The surface covered by this binder combined helical side chains, many of them nonpolar, with neighbouring strands and loops that carried acidic residues. It belonged to a BC1872 family protein from an unclassified Paenibacillus, and the binder was a nanobody (VHH).

Target sequence: MTREQIIDKWETLDPRARDAWVALAVFKWRIMGDQIFPPEGEQLRSSKVQYEDGRFSIILPNYTTDIAAAWTVVDESAKWGGMQIGCYGKPDARYYEVYTYTDTHPYSYPIDITKETAPEAIGLAAIIAKLSTAK

Starting nanobody: EVQLVESGGGLVQPGGSLRLSCAASGRTFDIYDMGWFRQAPGKGRELVASISGLVPETYYPDSVEGRFTISRDNAKRMVYLQMNSLRAEDTAVYYCAASRVGPSGGILSYWGQGTQVTVSS

Computed backbone of the complex, before any changes:
């Protein structure tokens, strides 16, 4: 996917779908049909709650709305060069800028994402870093 | 809110091939993870292939690895299952499924009606 396609898709998603995207792209959670699991080697048997109607709820962190969860994404970004995070603007018009690089192969491209919240900027920047291809 | 219609089932000889299709309706097809499940008589429903909408990942259980291939075409809102080297044990009703993480954090799933695949000499 291109950077532009990732941004366009992100804008159509609700917050929990964005959190799932972070989990899949950054932390290599897996989807197995109608189920989603944390990475292999983790405690898979405690990673889901099944509802009576056959649906599952999983312990999915709020990566894109909770700063503590988003910081685990920042920590994970050390594997592809880390993130720079800035807080700018006026007290009533604040914004956050996240600068990082693509994780894809030998041609790293700079990524600069601005959002009104830090978790949102961190989450989107990390997805672009993991999934975007050279234009 | 997603409607799924499978097609392409039928009778095939052992060692043969068959291609299943799943047509999806809805404007947000590309965000759903798609899967094929099968259910033989007297058995539980089992996953045979899945393909993510959000990341470029596929999954196959060992029983079909190397024989089955899932693919998707988001522009046409289609999912395909190519089944090669078919065996009698592959005889089942095959279901297409679409899933995503819903707003409450649970998984929302939608299912097709199924298409019969029979592998018999």

All structures were predicted, and the verdicts on binding were computed from them rather than measured. Numbering ran sequentially along each chain, not by an antibody scheme. Each design was made from the best one so far, the baseline, and compared with it.

## Design 1: G102S

G102S, in CDR3, had a negative predicted effect and was dropped. Glycine and serine both only grazed target R16, so the contacts did not explain the loss. Glycine can adopt backbone angles that strain other residues, and the loop may have needed that freedom.

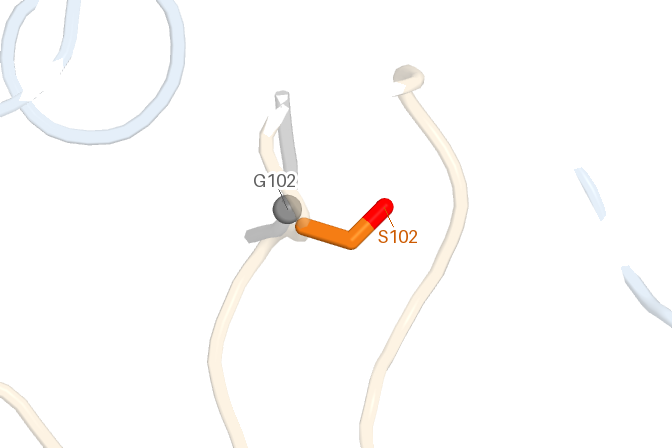
G102S, with no target residue near enough to draw; close-ups show old side chains in gray, new ones in orange and target residues in blue. Throughout, dashed lines are the polar contacts of just the one model drawn; the text counts only contacts that most of the models share.

## Design 2: G102T

With G102T, the predicted effect was strongly negative. Glycine had lain at the edge of target R16, whereas the threonine variant could not be placed reliably. Threonine's branched side chain restricts the backbone more than serine's, consistent with a need for flexibility or space.

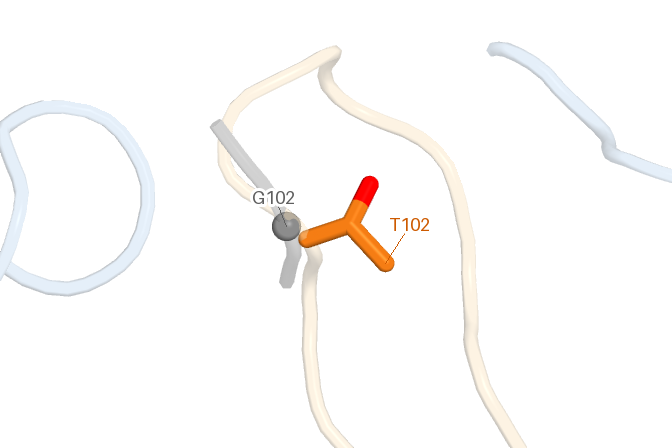
G102T, with no target residue close enough to appear.

## Design 3: G105H

The CDR3 edit G105H was neutral in its predicted effect and was not kept. Glycine had brushed target R16, S57 and I58, while histidine found no lasting partner. The ring apparently had room but added nothing.

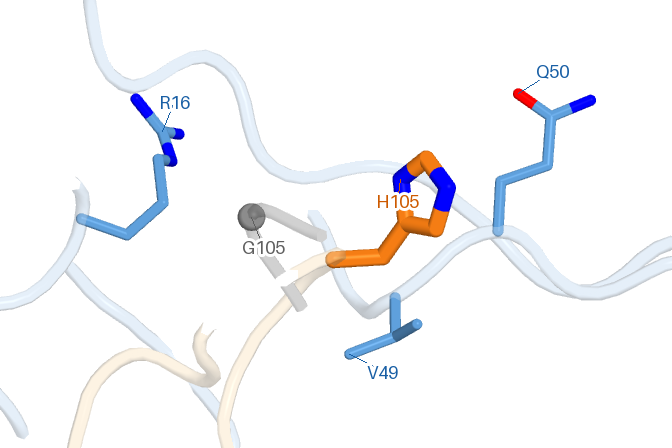
G105H with target R16, V49 and Q50.

## Design 4: D33M

In CDR1, D33M produced a large negative predicted effect. Aspartate had rested against target I31, but methionine left the binding arrangement uncertain. Although a nonpolar residue might seem to suit an isoleucine neighbour, this one may have been too long.

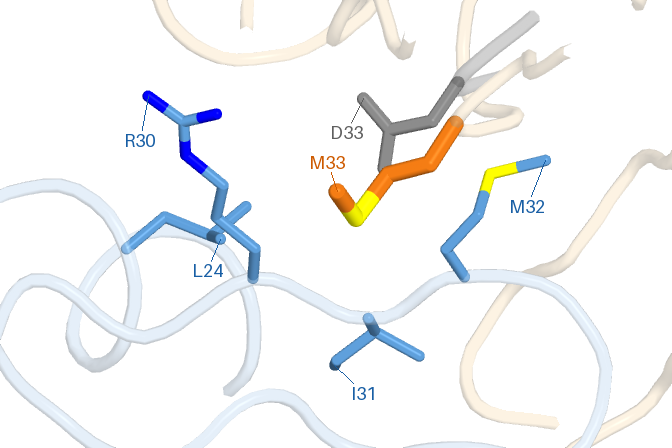
D33M with target L24, R30, I31 and M32.

## Design 5: R100N

The predicted effect of R100N, in CDR3, was sharply negative. Arginine had formed a salt bridge with target D14, and no dependable complex emerged without it. Asparagine, shorter and uncharged, probably could not replace that attraction.

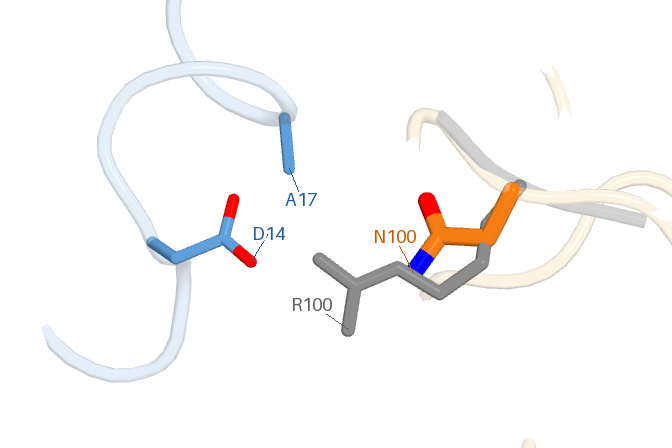
R100N with target D14 and A17.

## Design 6: Y32F, S99F, G105R

Combining Y32F in CDR1 with S99F and G105R in CDR3 gave a negative predicted effect. Neither ring at binder position 32 held a steady contact. Binder position 99 exchanged a hydrogen bond to the backbone of target G33 for packing against G33 and D34. The new arginine lay against target R55, bringing like charges together. Repulsion or the lost bond could have contributed.

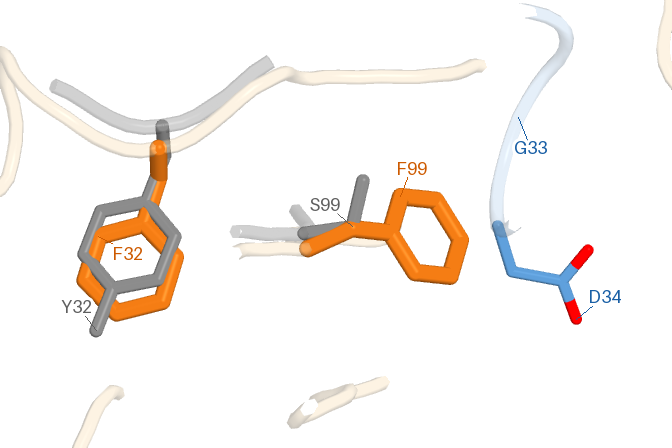
S99F and Y32F with target G33 and D34.

## Design 7: V55P

V55P, in CDR2, proved strongly negative in the prediction. Valine had occupied a nonpolar patch formed by target L24, A25 and L131; the proline variant had no trustworthy placement. Proline constrains the backbone and lacks an amide hydrogen, so it may have distorted the loop.

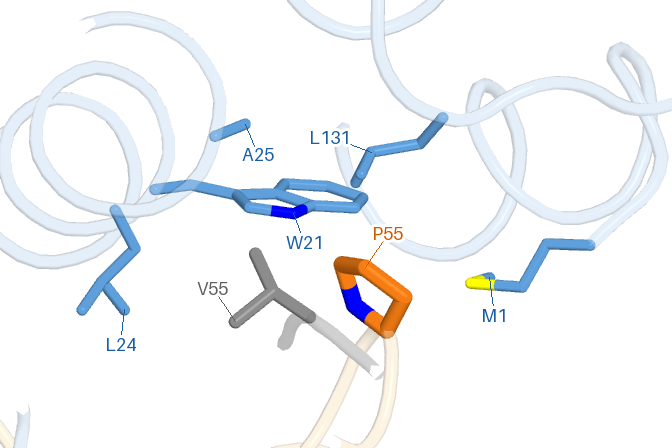
V55P laid onto the baseline's pose, with target M1, W21, L24, A25 and L131.

## Design 8: S99R

For S99R, the predicted effect was negative. Arginine preserved serine's hydrogen bond to the backbone of target G33, but binder I107 lost its packing against target I36. The larger residue perhaps displaced another part of CDR3.

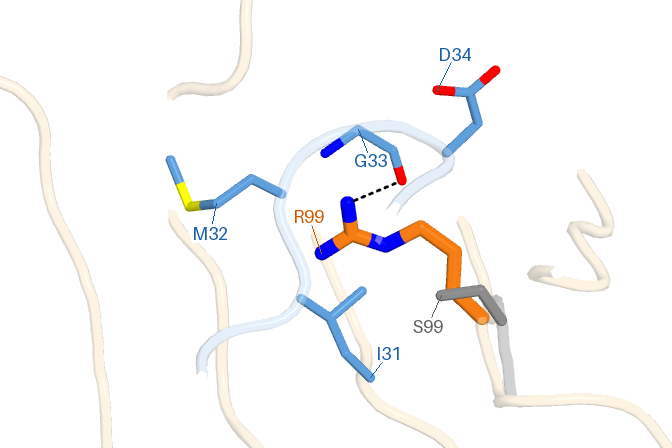
S99R with target I31, M32, G33 and D34.

## Design 9: D30L, I31A, S99M

The CDR1 edits D30L and I31A, made with S99M, had a strongly negative predicted effect. In the baseline, binder D30 skimmed target K9, binder I31 leaned on target L13, and binder S99 hydrogen-bonded to target G33. The variant's position was unresolved. Reduced packing by alanine or crowding by methionine were plausible but inseparable causes.

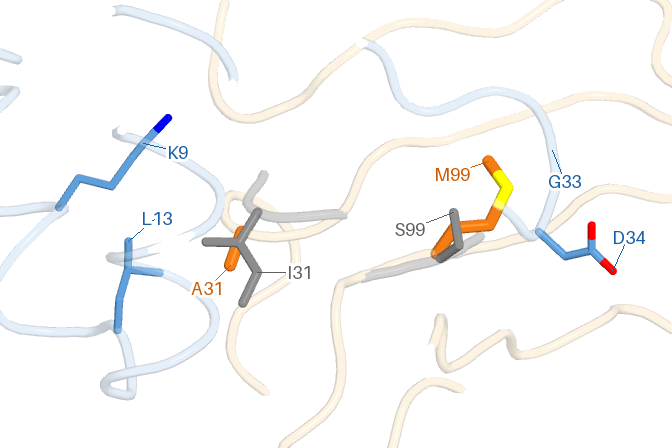
S99M and I31A with target K9, L13, G33 and D34.

## Design 10: S52Q, V55I, R100K

S52Q and V55I in CDR2, together with R100K, were markedly negative in predicted effect. Binder S52 had just reached target L24, beside the patch under binder V55, while R100 paired with target D14. No reliable arrangement remained. Two edits were conservative, but preserving charge or hydrophobicity need not preserve shape, and glutamine added bulk.

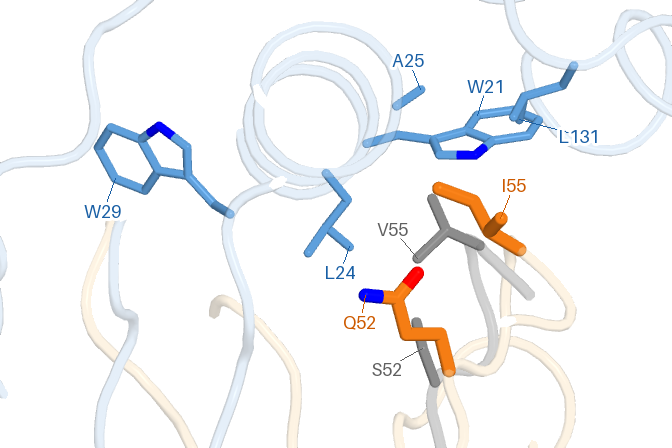
V55I and S52Q with target W21, L24, A25, W29 and L131.

## Design 11: I31F, V101I, G102A

Together, I31F, V101I and G102A had a large negative predicted effect. Binder I31 had met target L13, V101 had nestled among target R16, A20 and L60, and G102 had grazed that same arginine. Enlarging all three left no credible complex. Crowding was possible, though losing this glycine had already been costly in single edits.

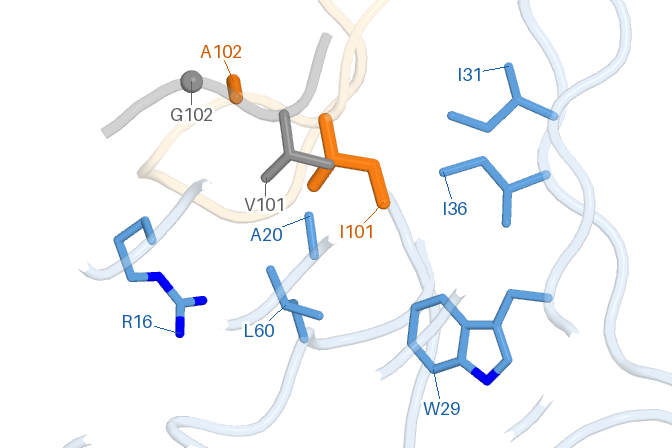
V101I and G102A with target R16, A20, W29, I31, I36 and L60.

## Design 12: R100T, V101Y, I107E

Altering CDR3 with R100T, V101Y and I107E gave a strongly negative predicted effect, leaving the starting nanobody as the baseline. The edits removed the partner of target D14, enlarged the residue facing target A20, and put an acid where isoleucine had touched target D34 and I36. Lost attraction, crowding or repulsion could each have mattered, but the structure was too uncertain to tell.

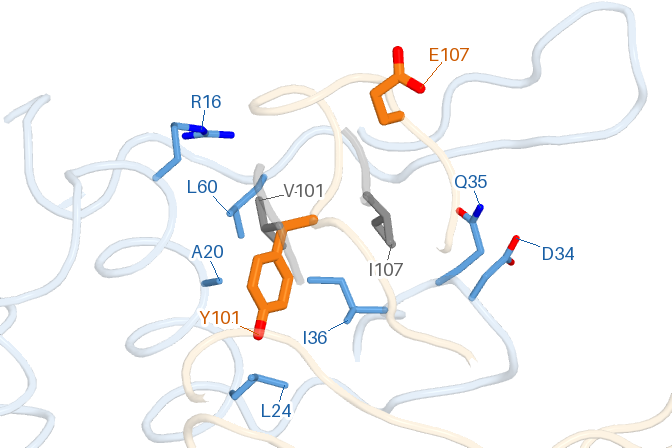
V101Y and I107E with target R16, A20, L24, D34, Q35, I36 and L60.

## Design 13: V55M

V55M had a positive predicted effect and entered the baseline. Methionine touched target L24, A25 and L131, as valine had, but its longer, flexible chain may have fitted them better. Elsewhere, binder L54 gained packing against target L13 and A20, and framework F37 against target D34, while binder I31 loosened from target L13.

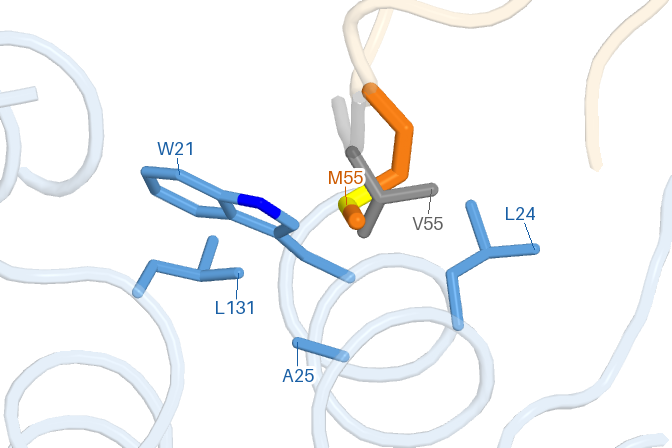
V55M with target W21, L24, A25 and L131.

## Design 14: L54K, R100Y, G105S

On the new baseline, L54K, R100Y and G105S had a sharply negative predicted effect and were discarded. In CDR2, L54 had lain among target L13, A20, W21 and L24. Binder R100 had paired with target D14, and G105 had by now formed a backbone hydrogen bond with target L60. The variant could not be positioned with confidence, perhaps because it brought charge to a nonpolar patch while removing a salt bridge.

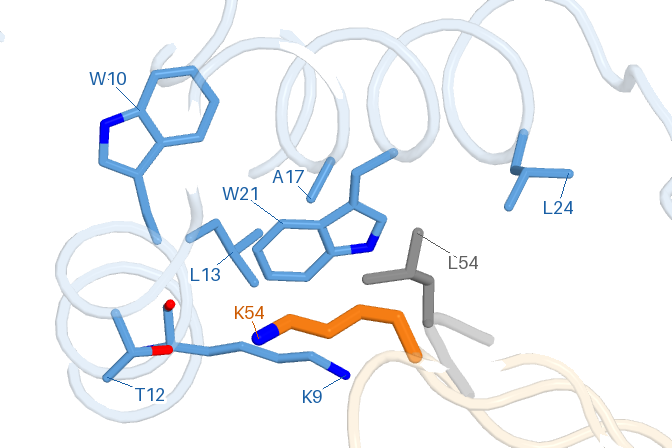
L54K laid onto the baseline's pose, with target K9, W10, T12, L13, A17, W21 and L24.

## Design 15: I31V, D33W, P103R

I31V and D33W in CDR1, joined by P103R in CDR3, were strongly negative in the prediction. Binder I31 had lightly touched target L13, D14 and A17, P103 had skimmed target R16, and D33 had sat against target I31. The new contacts could not be established. An oversized tryptophan would fit the D33M result, although it was not tested alone.

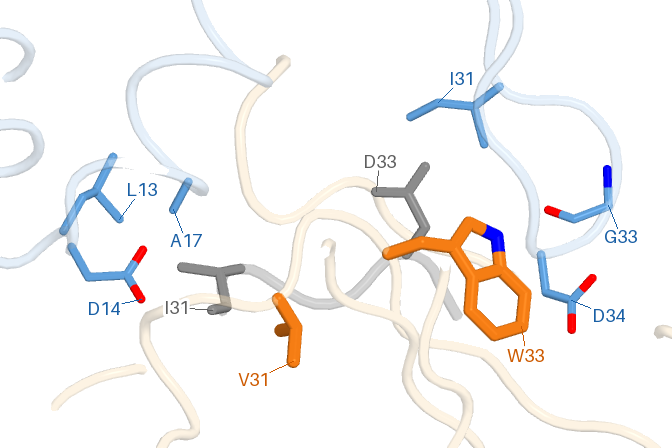
D33W and I31V with target L13, D14, A17, I31, G33 and D34.

## Design 16: F29S, D33S, L54F

With F29S and D33S in CDR1 and L54F in CDR2, the predicted effect was positive, and all three were kept. Binder position 29, previously without a steady partner, hydrogen-bonded to the backbone of target T12. Binder position 33 traded packing against target I31 for a hydrogen bond to the backbone of target G33. F54 covered target K9, L13, A17, W21 and L24, giving up leucine's contact with A20 and backbone hydrogen bond to W21.

The nanobody also shifted. Its R27 and D30 gained hydrogen bonds to the backbones of target T12 and D14, respectively, although this brought two acids close. Its F37 lost packing against target G33 and D34, and its S99 lost the bond to G33. Broader aromatic packing and new hydrogen bonds may have outweighed these costs, but no single edit could be credited.

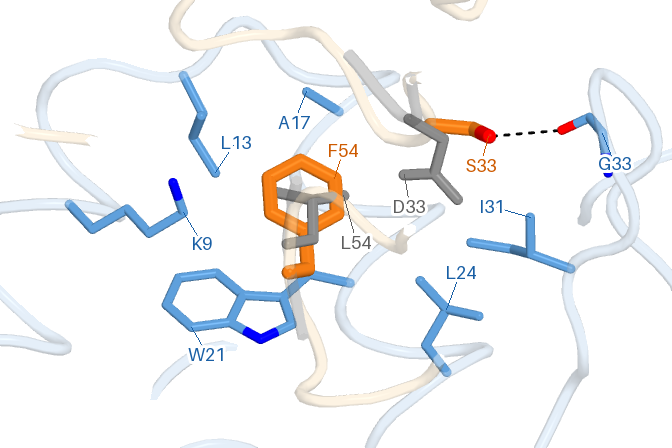
L54F and D33S with target K9, L13, A17, W21, L24, I31 and G33.

## What the predictions favored

The best design overall carried F29S, D33S, L54F and V55M. Its predicted binding was far better than the starting nanobody's, and its interface was modelled with confidence.

Final nanobody: EVQLVESGGGLVQPGGSLRLSCAASGRTSDIYSMGWFRQAPGKGRELVASISGFMPETYYPDSVEGRFTISRDNAKRMVYLQMNSLRAEDTAVYYCAASRVGPSGGILSYWGQGTQVTVSS

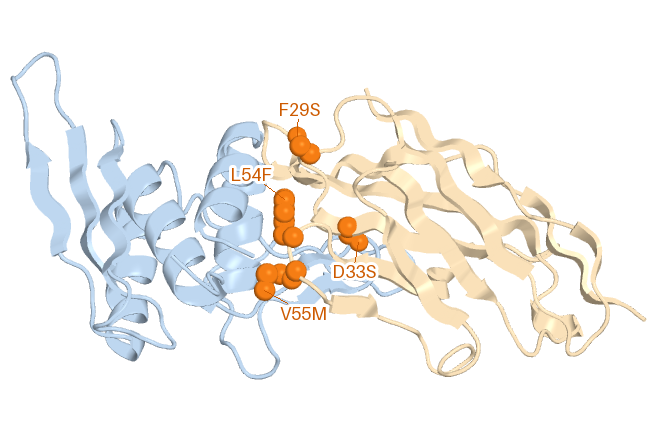
The final complex, with the target pale blue, the binder pale orange and side chains that differ from the start as orange spheres.

The predictions favored nonpolar CDR2 side chains against the target's helices: methionine at binder position 55, facing target L24, A25 and L131, and leucine or phenylalanine at binder position 54. In CDR3, they favored arginine at 100 opposite target D14, glycine at 102 and a small serine at 99. Binder V101 and I107 supplied further packing, though they were tested only in combinations. Serines at binder positions 29 and 33 hydrogen-bonded to the target backbone and were favored jointly with F54.

On the binder, single edits argued against a long side chain at 33 or 99, proline at 55, and replacing R100 or G102. Combined edits suggested, less firmly, avoiding charge at 54 and an acid at 107.